Side-chain changes in a minibinder against a t-SNARE coiled-coil domain

The binder covers a long, helical surface on a t-SNARE coiled-coil homology domain-containing protein, where leucines, valines, alanines and a few aromatic rings lie among polar and charged side chains. It is a minibinder of 83 residues, folded into three helices.

Target sequence: MAELQMLLEEEIPAGRRALLDSFTNLERVADYCESNYVQSPDKHRALEETKDYTSQSLASVAYLINTLANNVLQMLDIQASQLQRMESSINHISQISHSQGSWTRVIK

Starting binder sequence: ALEQAVPLFLELVRFVADDTGAVTVPQIVRQIRRQAAGLKDLIDEFDSVPGDDLEDYKRSLQRAGQELIAEVADLRRQRARNQ

Modelled complex:
């Protein structure tokens, strides 16, 4: 199945890149909010705008962390299932091999 | 890194949720910068975790992500109601 390959080669790297981009965005939000506060004639409005931008940034970060974690856990579940099937095949062959045998390919 | 990044995130949520007037823009800006540093450390940690022990780390990351989503969802609902 191509699902594991897509997670490893596309979805997880893209999620990591998006999370790194969100780090850069947080720094830009901080700089903008600081400058906006200093220049604003209405400090109460500047505070509310800062809270709004910060809330949006927090939502993005939380979503990206969760998405990345879920994709990696999905990848690990698929890998574990594949390893478990191969271990079962090896154990079956090993039981036969006690009398006569050959090794099939072993995952390292 | 994850252990430090989550509290920094939640403190920023608490600052944004404040409705008493005690929290100022300079305080929020400093906390954003602290959270950004914690996020960068988390990304660096993610890159460096050995594959053999990756499952426990990733389950911790998933739990953290679910907690952060829930907290932010509550925050955004609070702000929408107070509009």
């Amino acid at each position: 199945m191509a699902e594991l390959q897509m997670l490893l080669e596309e979805e997880i790297p893209a999620g990591r890149r998006a999370l790194l981009d969100s780090f850069t965005n947080l720094e830009r939000v901080a700089d903008y909010c600081e400058s906006n506060y200093v220049q604003s004639p209405d400090k109460h409005r500047a505070l509310e705008e800062t809270k709004d931008y910060t809330s949006q940034s927090l939502a993005s970060v939380a979503y990206l962390i969760n998405t990345l974690a879920n994709n990696v856990l999905q990848m690990l579940d698929i890998q574990a299932s594949q390893l478990q099937r191969m271990e079962s095949s090896i154990n079956h062959i090993s039981q036969i091999s006690h009398s006569q045998g050959s090794w099939t390919r072993v995952i390292k | 890194a994850l252990e430090q990044a989550v509290p920094l995130f939640l403190e920023l949520v608490r600052f944004v949720a404040d409705d008493t007037g005690a929290v100022t823009v300079p305080q929020i800006v400093r906390q954003i910068r602290r959270q950004a540093a914690g996020l960068k450390d988390l990304i660096d940690e993610f890159d460096s975790v050995p594959g053999d022990d990756l499952e426990d780390y990733k389950r911790s990351l998933q739990r953290a992500g679910q907690e952060l989503i829930a907290e932010v969802a509550d925050l955004r609902r609070q702000r929408a109601r107070n509009q």

Every structure and outcome here comes from computation, and none has been measured in an experiment. Each variant makes one change to the template, meaning the best design so far, and that change is carried forward only if it improves predicted binding.

Binder Ala5, in the first helix, has no steady contact with the target. After A5F, how well is the binder predicted to bind? Probably better than before, so this variant becomes the template. Phe5 rests against target Ile65, suggesting that the ring covers hydrophobic surface that a methyl group cannot reach.

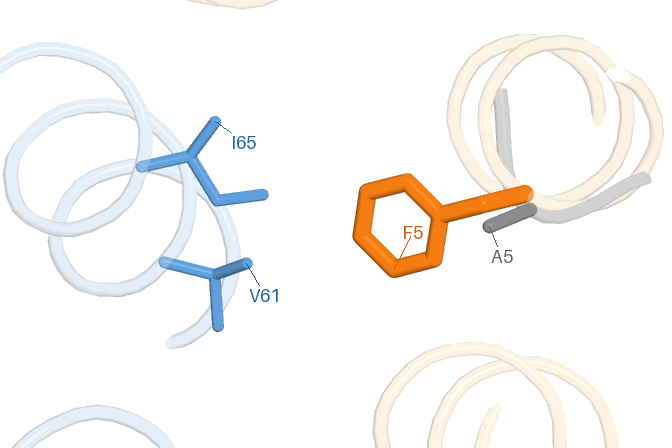
A5F beside target Val61 and Ile65, with the old side chain gray, the new one orange and target residues blue. Here and below, any dashes link polar atoms that lie close in one sampled model; only those that persist from model to model count as bonds in the text.

In the second helix, binder Ile32 touches target Leu26, Ala30 and Thr54. Would I32M be a step backward? No, the prediction is more like standing still. Met32 trades target Leu26 for Val29, while binder Arg33 leaves target Ala30. One nonpolar side chain seems to stand in for another.

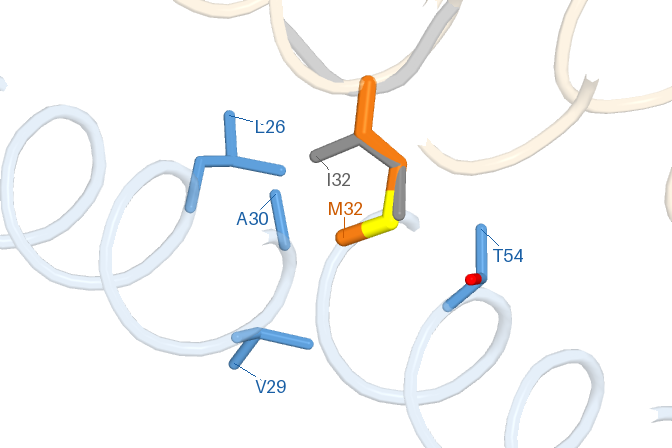
I32M with target Leu26, Val29, Ala30 and Thr54.

Binder Val25, early in the second helix, nestles against target Tyr37, Leu47 and Thr50. Relative to the template, would V25W be expected to raise or lower binding? Lower it, most likely. Trp25 adds target Cys33 and Glu34 but loses Thr50, and binder Phe9, Pro26 and Ile28 part from target Ala62, Tyr37 and Thr50, respectively. The bulky ring may disturb the packing around it.

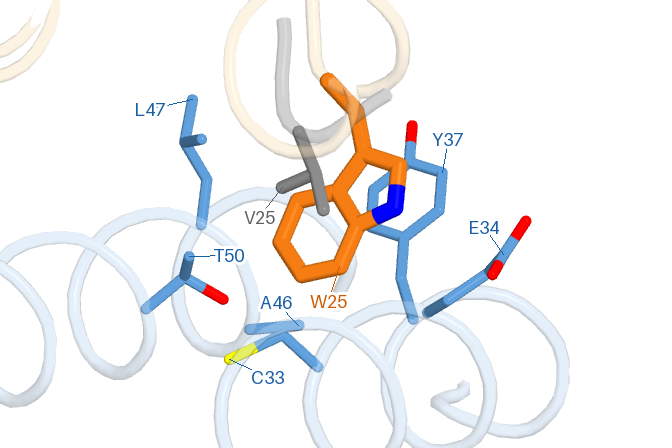
V25W with target Cys33, Glu34, Tyr37, Leu47 and Thr50.

Late in that helix, binder Phe46 meets target Ile12, Leu68 and Val72. Could F46M weaken the interaction? Unlikely; it is predicted to stay similar. Met46 lies against target Leu19 and Leu68, so a flexible hydrophobic chain apparently serves about as well as the ring.

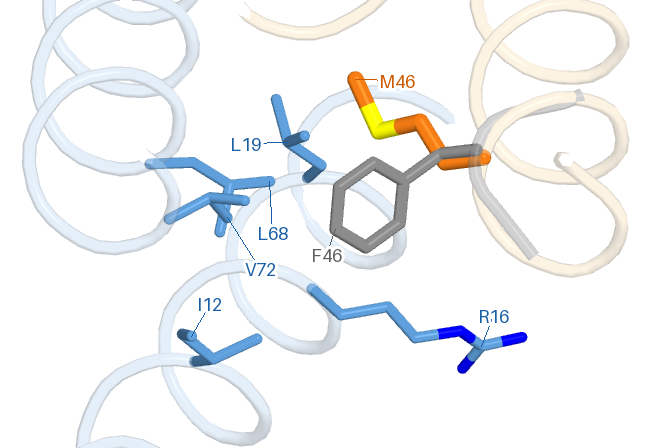
F46M with target Ile12, Arg16, Leu19, Leu68 and Val72.

Binder Lys40, also in the second helix, lies across target Leu20 and Phe23. How well is the binder expected to bind after K40S? Probably about as well as before. The short serine keeps only target Phe23, which suggests that the reach to Leu20 contributes little.

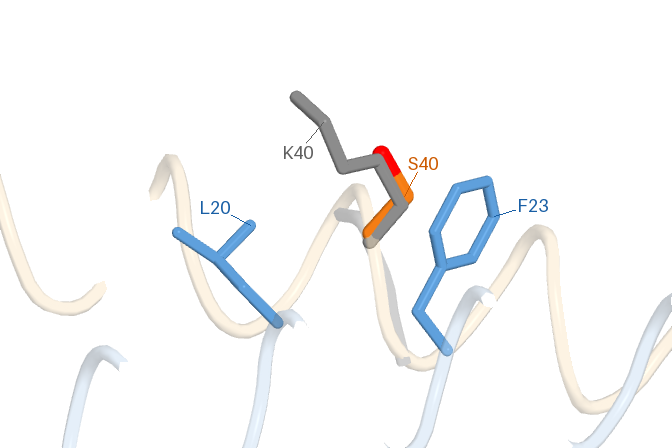
K40S with target Leu20 and Phe23.

The template still holds Val25 against target Tyr37, Leu47 and Thr50. Would V25D be a step backward? Yes, predicted binding worsens greatly. The binder can no longer be placed reliably on the target, so there are no new contacts to read. A likely cause is the cost of stripping water from a charged carboxylate in a largely nonpolar site.

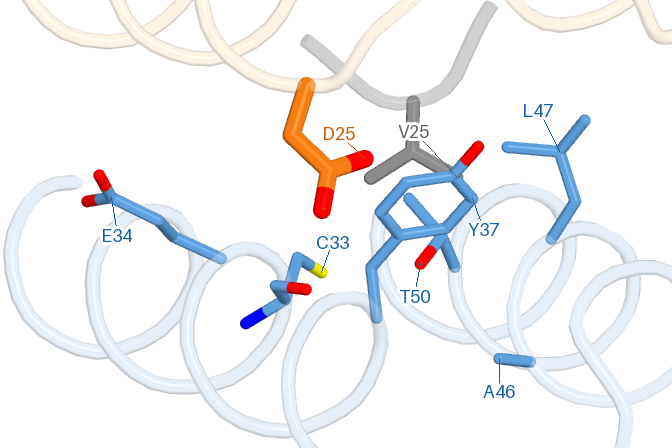
V25D with target Cys33, Glu34, Tyr37, Leu47 and Thr50.

Binder Val23, in the loop between the first two helices, only grazes target Leu47. Would V23I be expected to raise or lower binding? Neither; it would likely leave binding unchanged. Ile23 makes the same glancing contact, so its extra carbon probably finds little to cover.

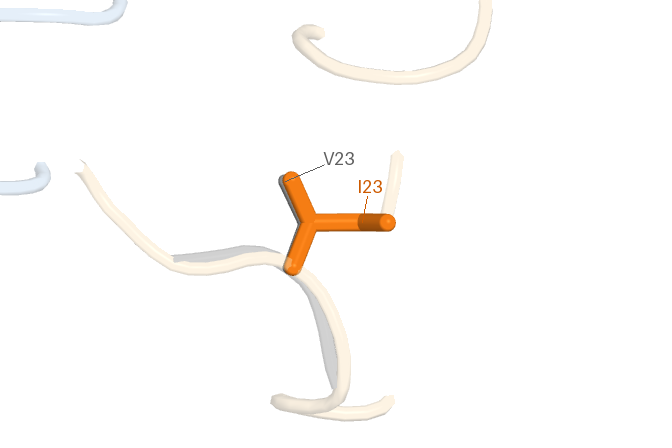
V23I, with no target residue near enough to draw.

In the first helix, binder Val13 just brushes target Leu58. Could V13Q weaken the interaction? Yes, in the prediction it does. Gln13 still hardly meets that leucine. Elsewhere, binder Phe5 gains target Val61, but binder Glu55 leaves target Leu76 and binder Gln62 loses its hydrogen bond to target Asn70. Local contacts do not explain the result; perhaps a polar amide unsettles the binder's own packing.

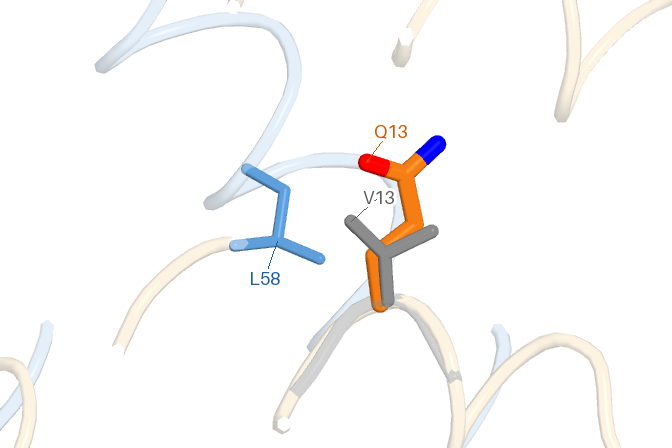
V13Q with target Leu58.

Binder Asp47, toward the end of the second helix, forms a salt bridge with target Arg16. After D47Q, how does predicted binding compare? It is probably about as good as before. Gln47 touches the arginine without the charge pairing. Some packing against target Val72 and Leu76 also goes, while binder Lys58 gains a salt bridge to target Asp77, so gains and losses may cancel.

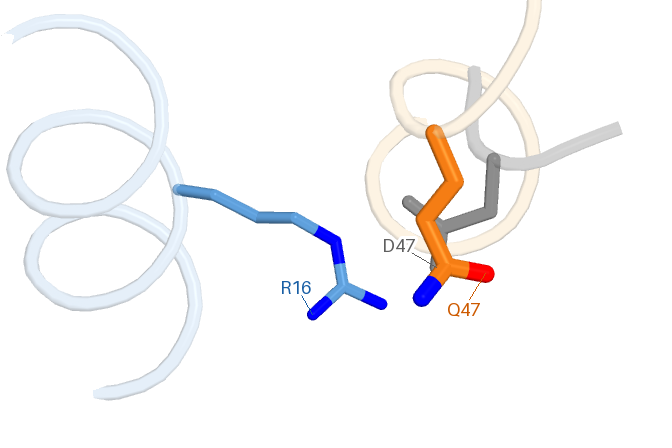
D47Q with target Arg16.

Ala22, in the binder's first loop, makes no lasting contact with the target. Would A22S be a step backward? No, computed binding stands still. Ser22 also stays clear of the target, its hydroxyl presumably in water, and binder Glu55 slips off target Leu76 at no evident cost.

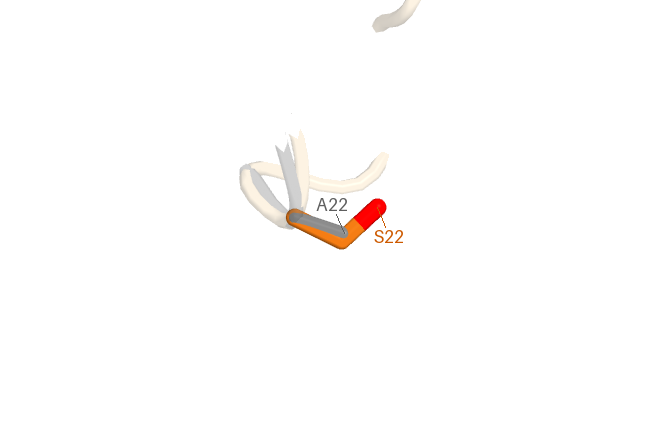
A22S, with no target residue close enough to show.

From the second helix, binder Arg33 touches target Ala30 and forms salt bridges with target Asp31 and Glu34. Would R33E be expected to raise or lower binding? Neither, most likely. The bridges vanish, and Glu33 puts a negative charge near the same acidic residues. These contacts do not account for the tolerance, though water may screen the charges.

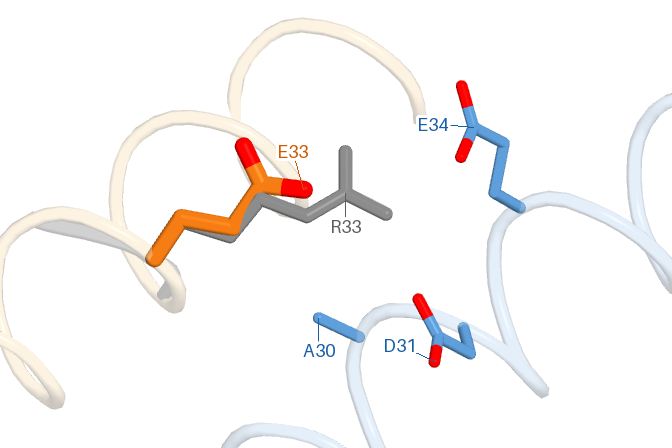
R33E with target Ala30, Asp31 and Glu34.

V25A shortens the binder valine that meets target Tyr37, Leu47 and Thr50. Could it weaken the interaction? Unlikely; modelled binding stays similar. Ala25 keeps target Tyr37 and Leu47 while losing Thr50. Taken with the tryptophan and aspartate variants, this suggests a site that accepts small nonpolar groups and resists bulk or negative charge.

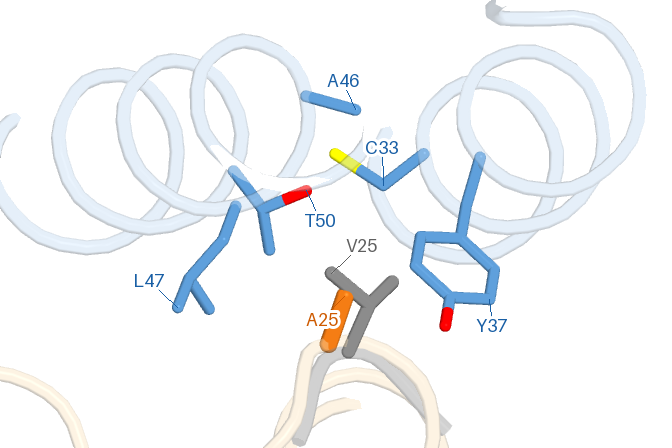
V25A with target Cys33, Tyr37, Ala46, Leu47 and Thr50.

Binder Arg59, in the third helix, skims target Leu73. After R59L, how well is the binder predicted to bind? Probably about as well as before. Leu59 does settle against that leucine, but the contact may be too peripheral to matter.

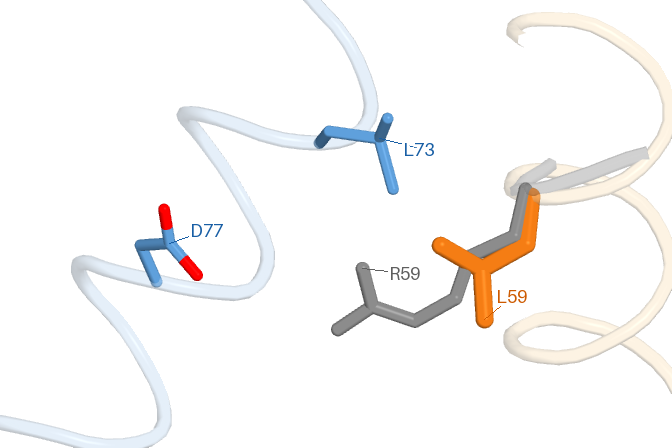
R59L with target Leu73 and Asp77.

Binder Val16, in the first helix, leans on target Lys51 and Thr54. Would V16I set the binder back? No, it is predicted to hold its ground. Ile16 keeps the same partners, while binder Phe9 loses target Ala62. The site seems to have room for another carbon without rewarding it.

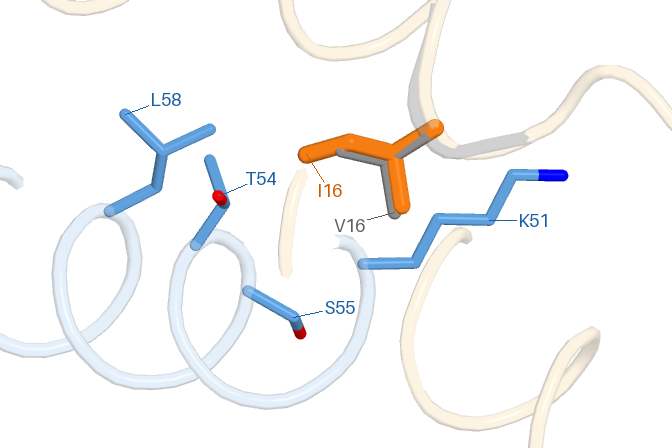
V16I with target Lys51, Thr54, Ser55 and Leu58.

Midway along the second helix, binder Gln35 scarcely reaches target Leu26. Would Q35V be expected to raise or lower binding? Raise it, most likely, and the change joins A5F in the template. Val35 also scarcely reaches that leucine, so direct contact does not explain the gain. Binder Leu39 trades target Ser22 for Val61, binder Arg76 picks up target Ala59, and binder Phe9 loses target Ala62. A compact nonpolar residue may subtly alter how the helices sit.

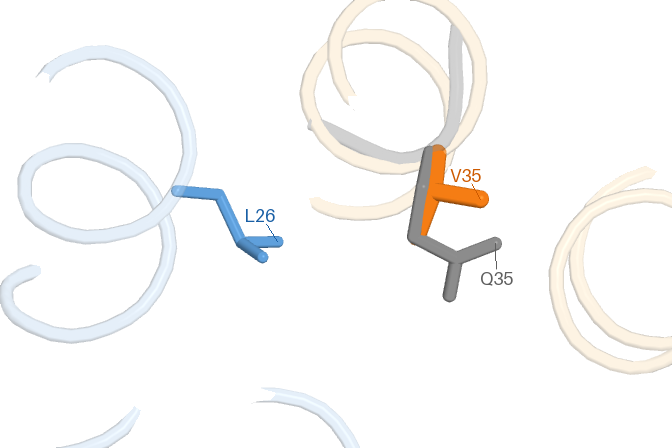
Q35V with target Leu26.

Binder Lys58, in the third helix, stretches over target Val72, Leu73 and Leu76. Could K58Y weaken the interaction? Unlikely; it is predicted to strengthen it, and the template takes this change too. Tyr58 contacts target Val72 and Leu73. Binder Phe46 shifts from target Val72 to Leu19, and binder Ile43 and Asp47 lose packing against target Arg16. An aromatic ring plausibly suits this hydrophobic patch better than a flexible, charged chain.

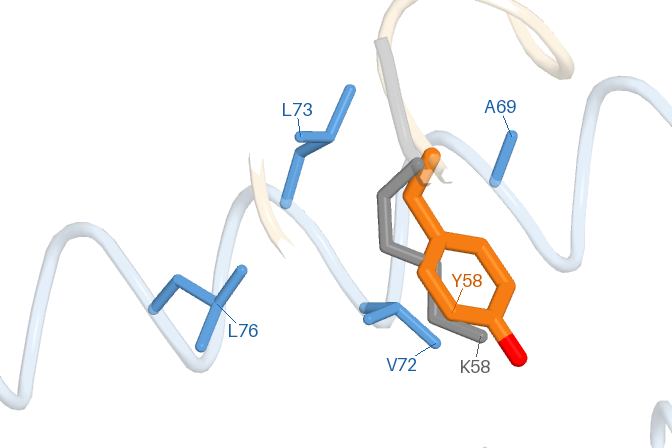
K58Y with target Ala69, Val72, Leu73 and Leu76.

Binder Ile32 still meets target Leu26, Ala30 and Thr54. How well is the binder expected to bind after I32T? Probably about as well as the template. Thr32 keeps target Leu26 and Ala30, and binder Ile28 takes up the contact with target Thr54, which may make up for the smaller side chain.

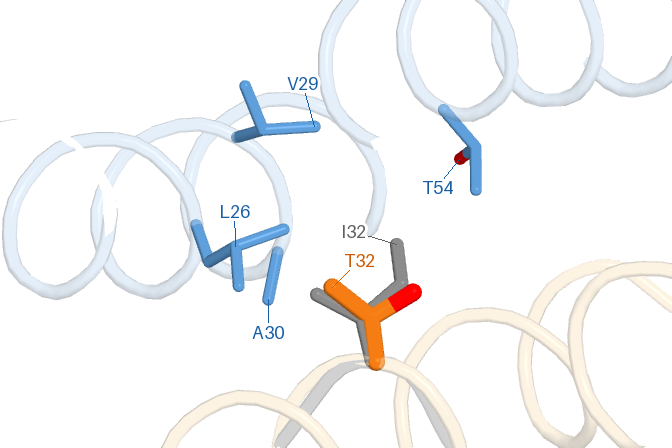
I32T with target Leu26, Val29, Ala30 and Thr54.

The binder's own Val72, in the third helix, sits against target Leu58 and Ala59. Would V72I be a step backward? No, predicted binding stays about where it is. Ile72 touches the same residues and probably buries little extra surface.

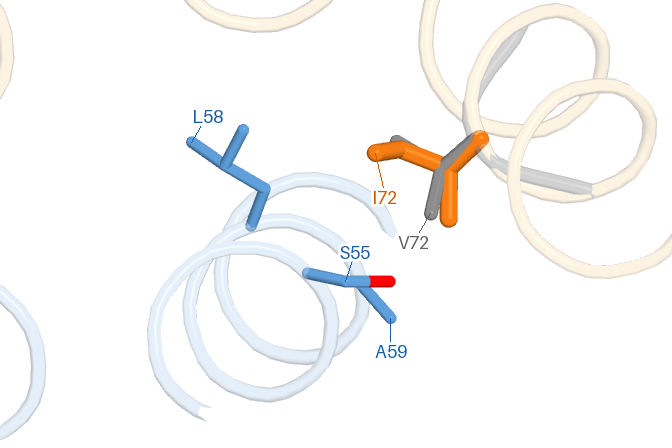
V72I with target Ser55, Leu58 and Ala59.

A turn farther along, binder Arg76 touches target Ala59. Could R76F weaken the interaction? Unlikely; it is expected to stay similar. Phe76 adds target Ser55, and binder Leu68 gains target Ala62. Small serine and alanine side chains may offer the ring too little shelter to yield a benefit.

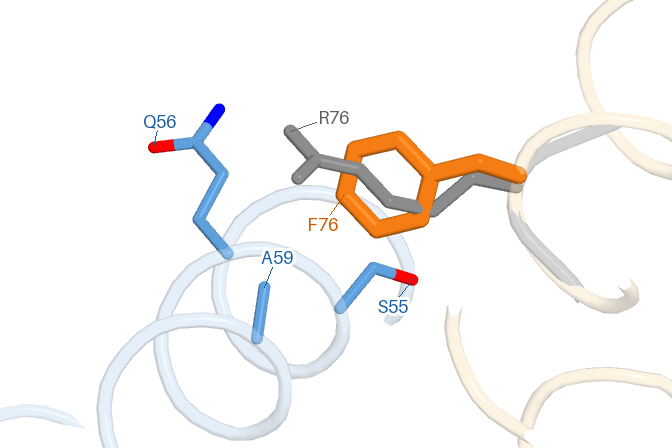
R76F with target Ser55, Gln56 and Ala59.

The best design overall carries A5F, Q35V and K58Y. It is predicted to bind far better than the starting binder, and its interface is modelled with confidence.

Final binder sequence: ALEQFVPLFLELVRFVADDTGAVTVPQIVRQIRRVAAGLKDLIDEFDSVPGDDLEDYYRSLQRAGQELIAEVADLRRQRARNQ

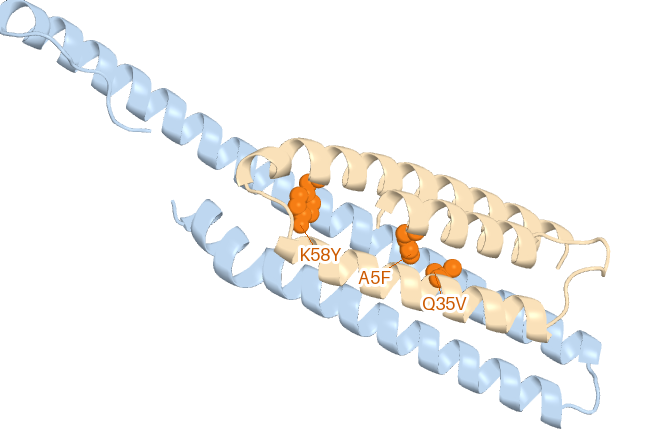
The final complex, with the target pale blue, the binder pale orange and the side chains changed by A5F, Q35V and K58Y as orange spheres.

Against this target, the predictions favor a long hydrophobic face built from all three binder helices. In the first, binder Phe5, Phe9, Leu12 and Val16 cover the target from Lys51 to Ile65. In the second, binder Val25, Val29, Ile32, Ala36, Leu39, Ile43 and Phe46 follow the target from Tyr37 back to Leu19. In the third, binder Tyr58, Leu61, Ile69 and Val72 span target Leu73 to Leu58. Polar links accompany this packing, including hydrogen bonds from binder Asp18 and Gln62 to target Lys51 and Asn70, and salt bridges from binder Arg79 to target Glu48 and Asp52.

The predictions prefer aromatic rings at binder positions 5 and 58, valine over glutamine at 13 and 35 despite their slight target contact, and a small nonpolar side chain at 25. Binder positions 32, 40 and 46 tolerate the alternatives tried, and the salt bridges from 33 or 47 appear individually dispensable. Added hydrophobicity at 16, 23, 59, 72 or 76 brings no clear computed gain. What the predictions advise against is glutamine at binder position 13, a bulky ring at 25 and, above all, a negative charge at 25.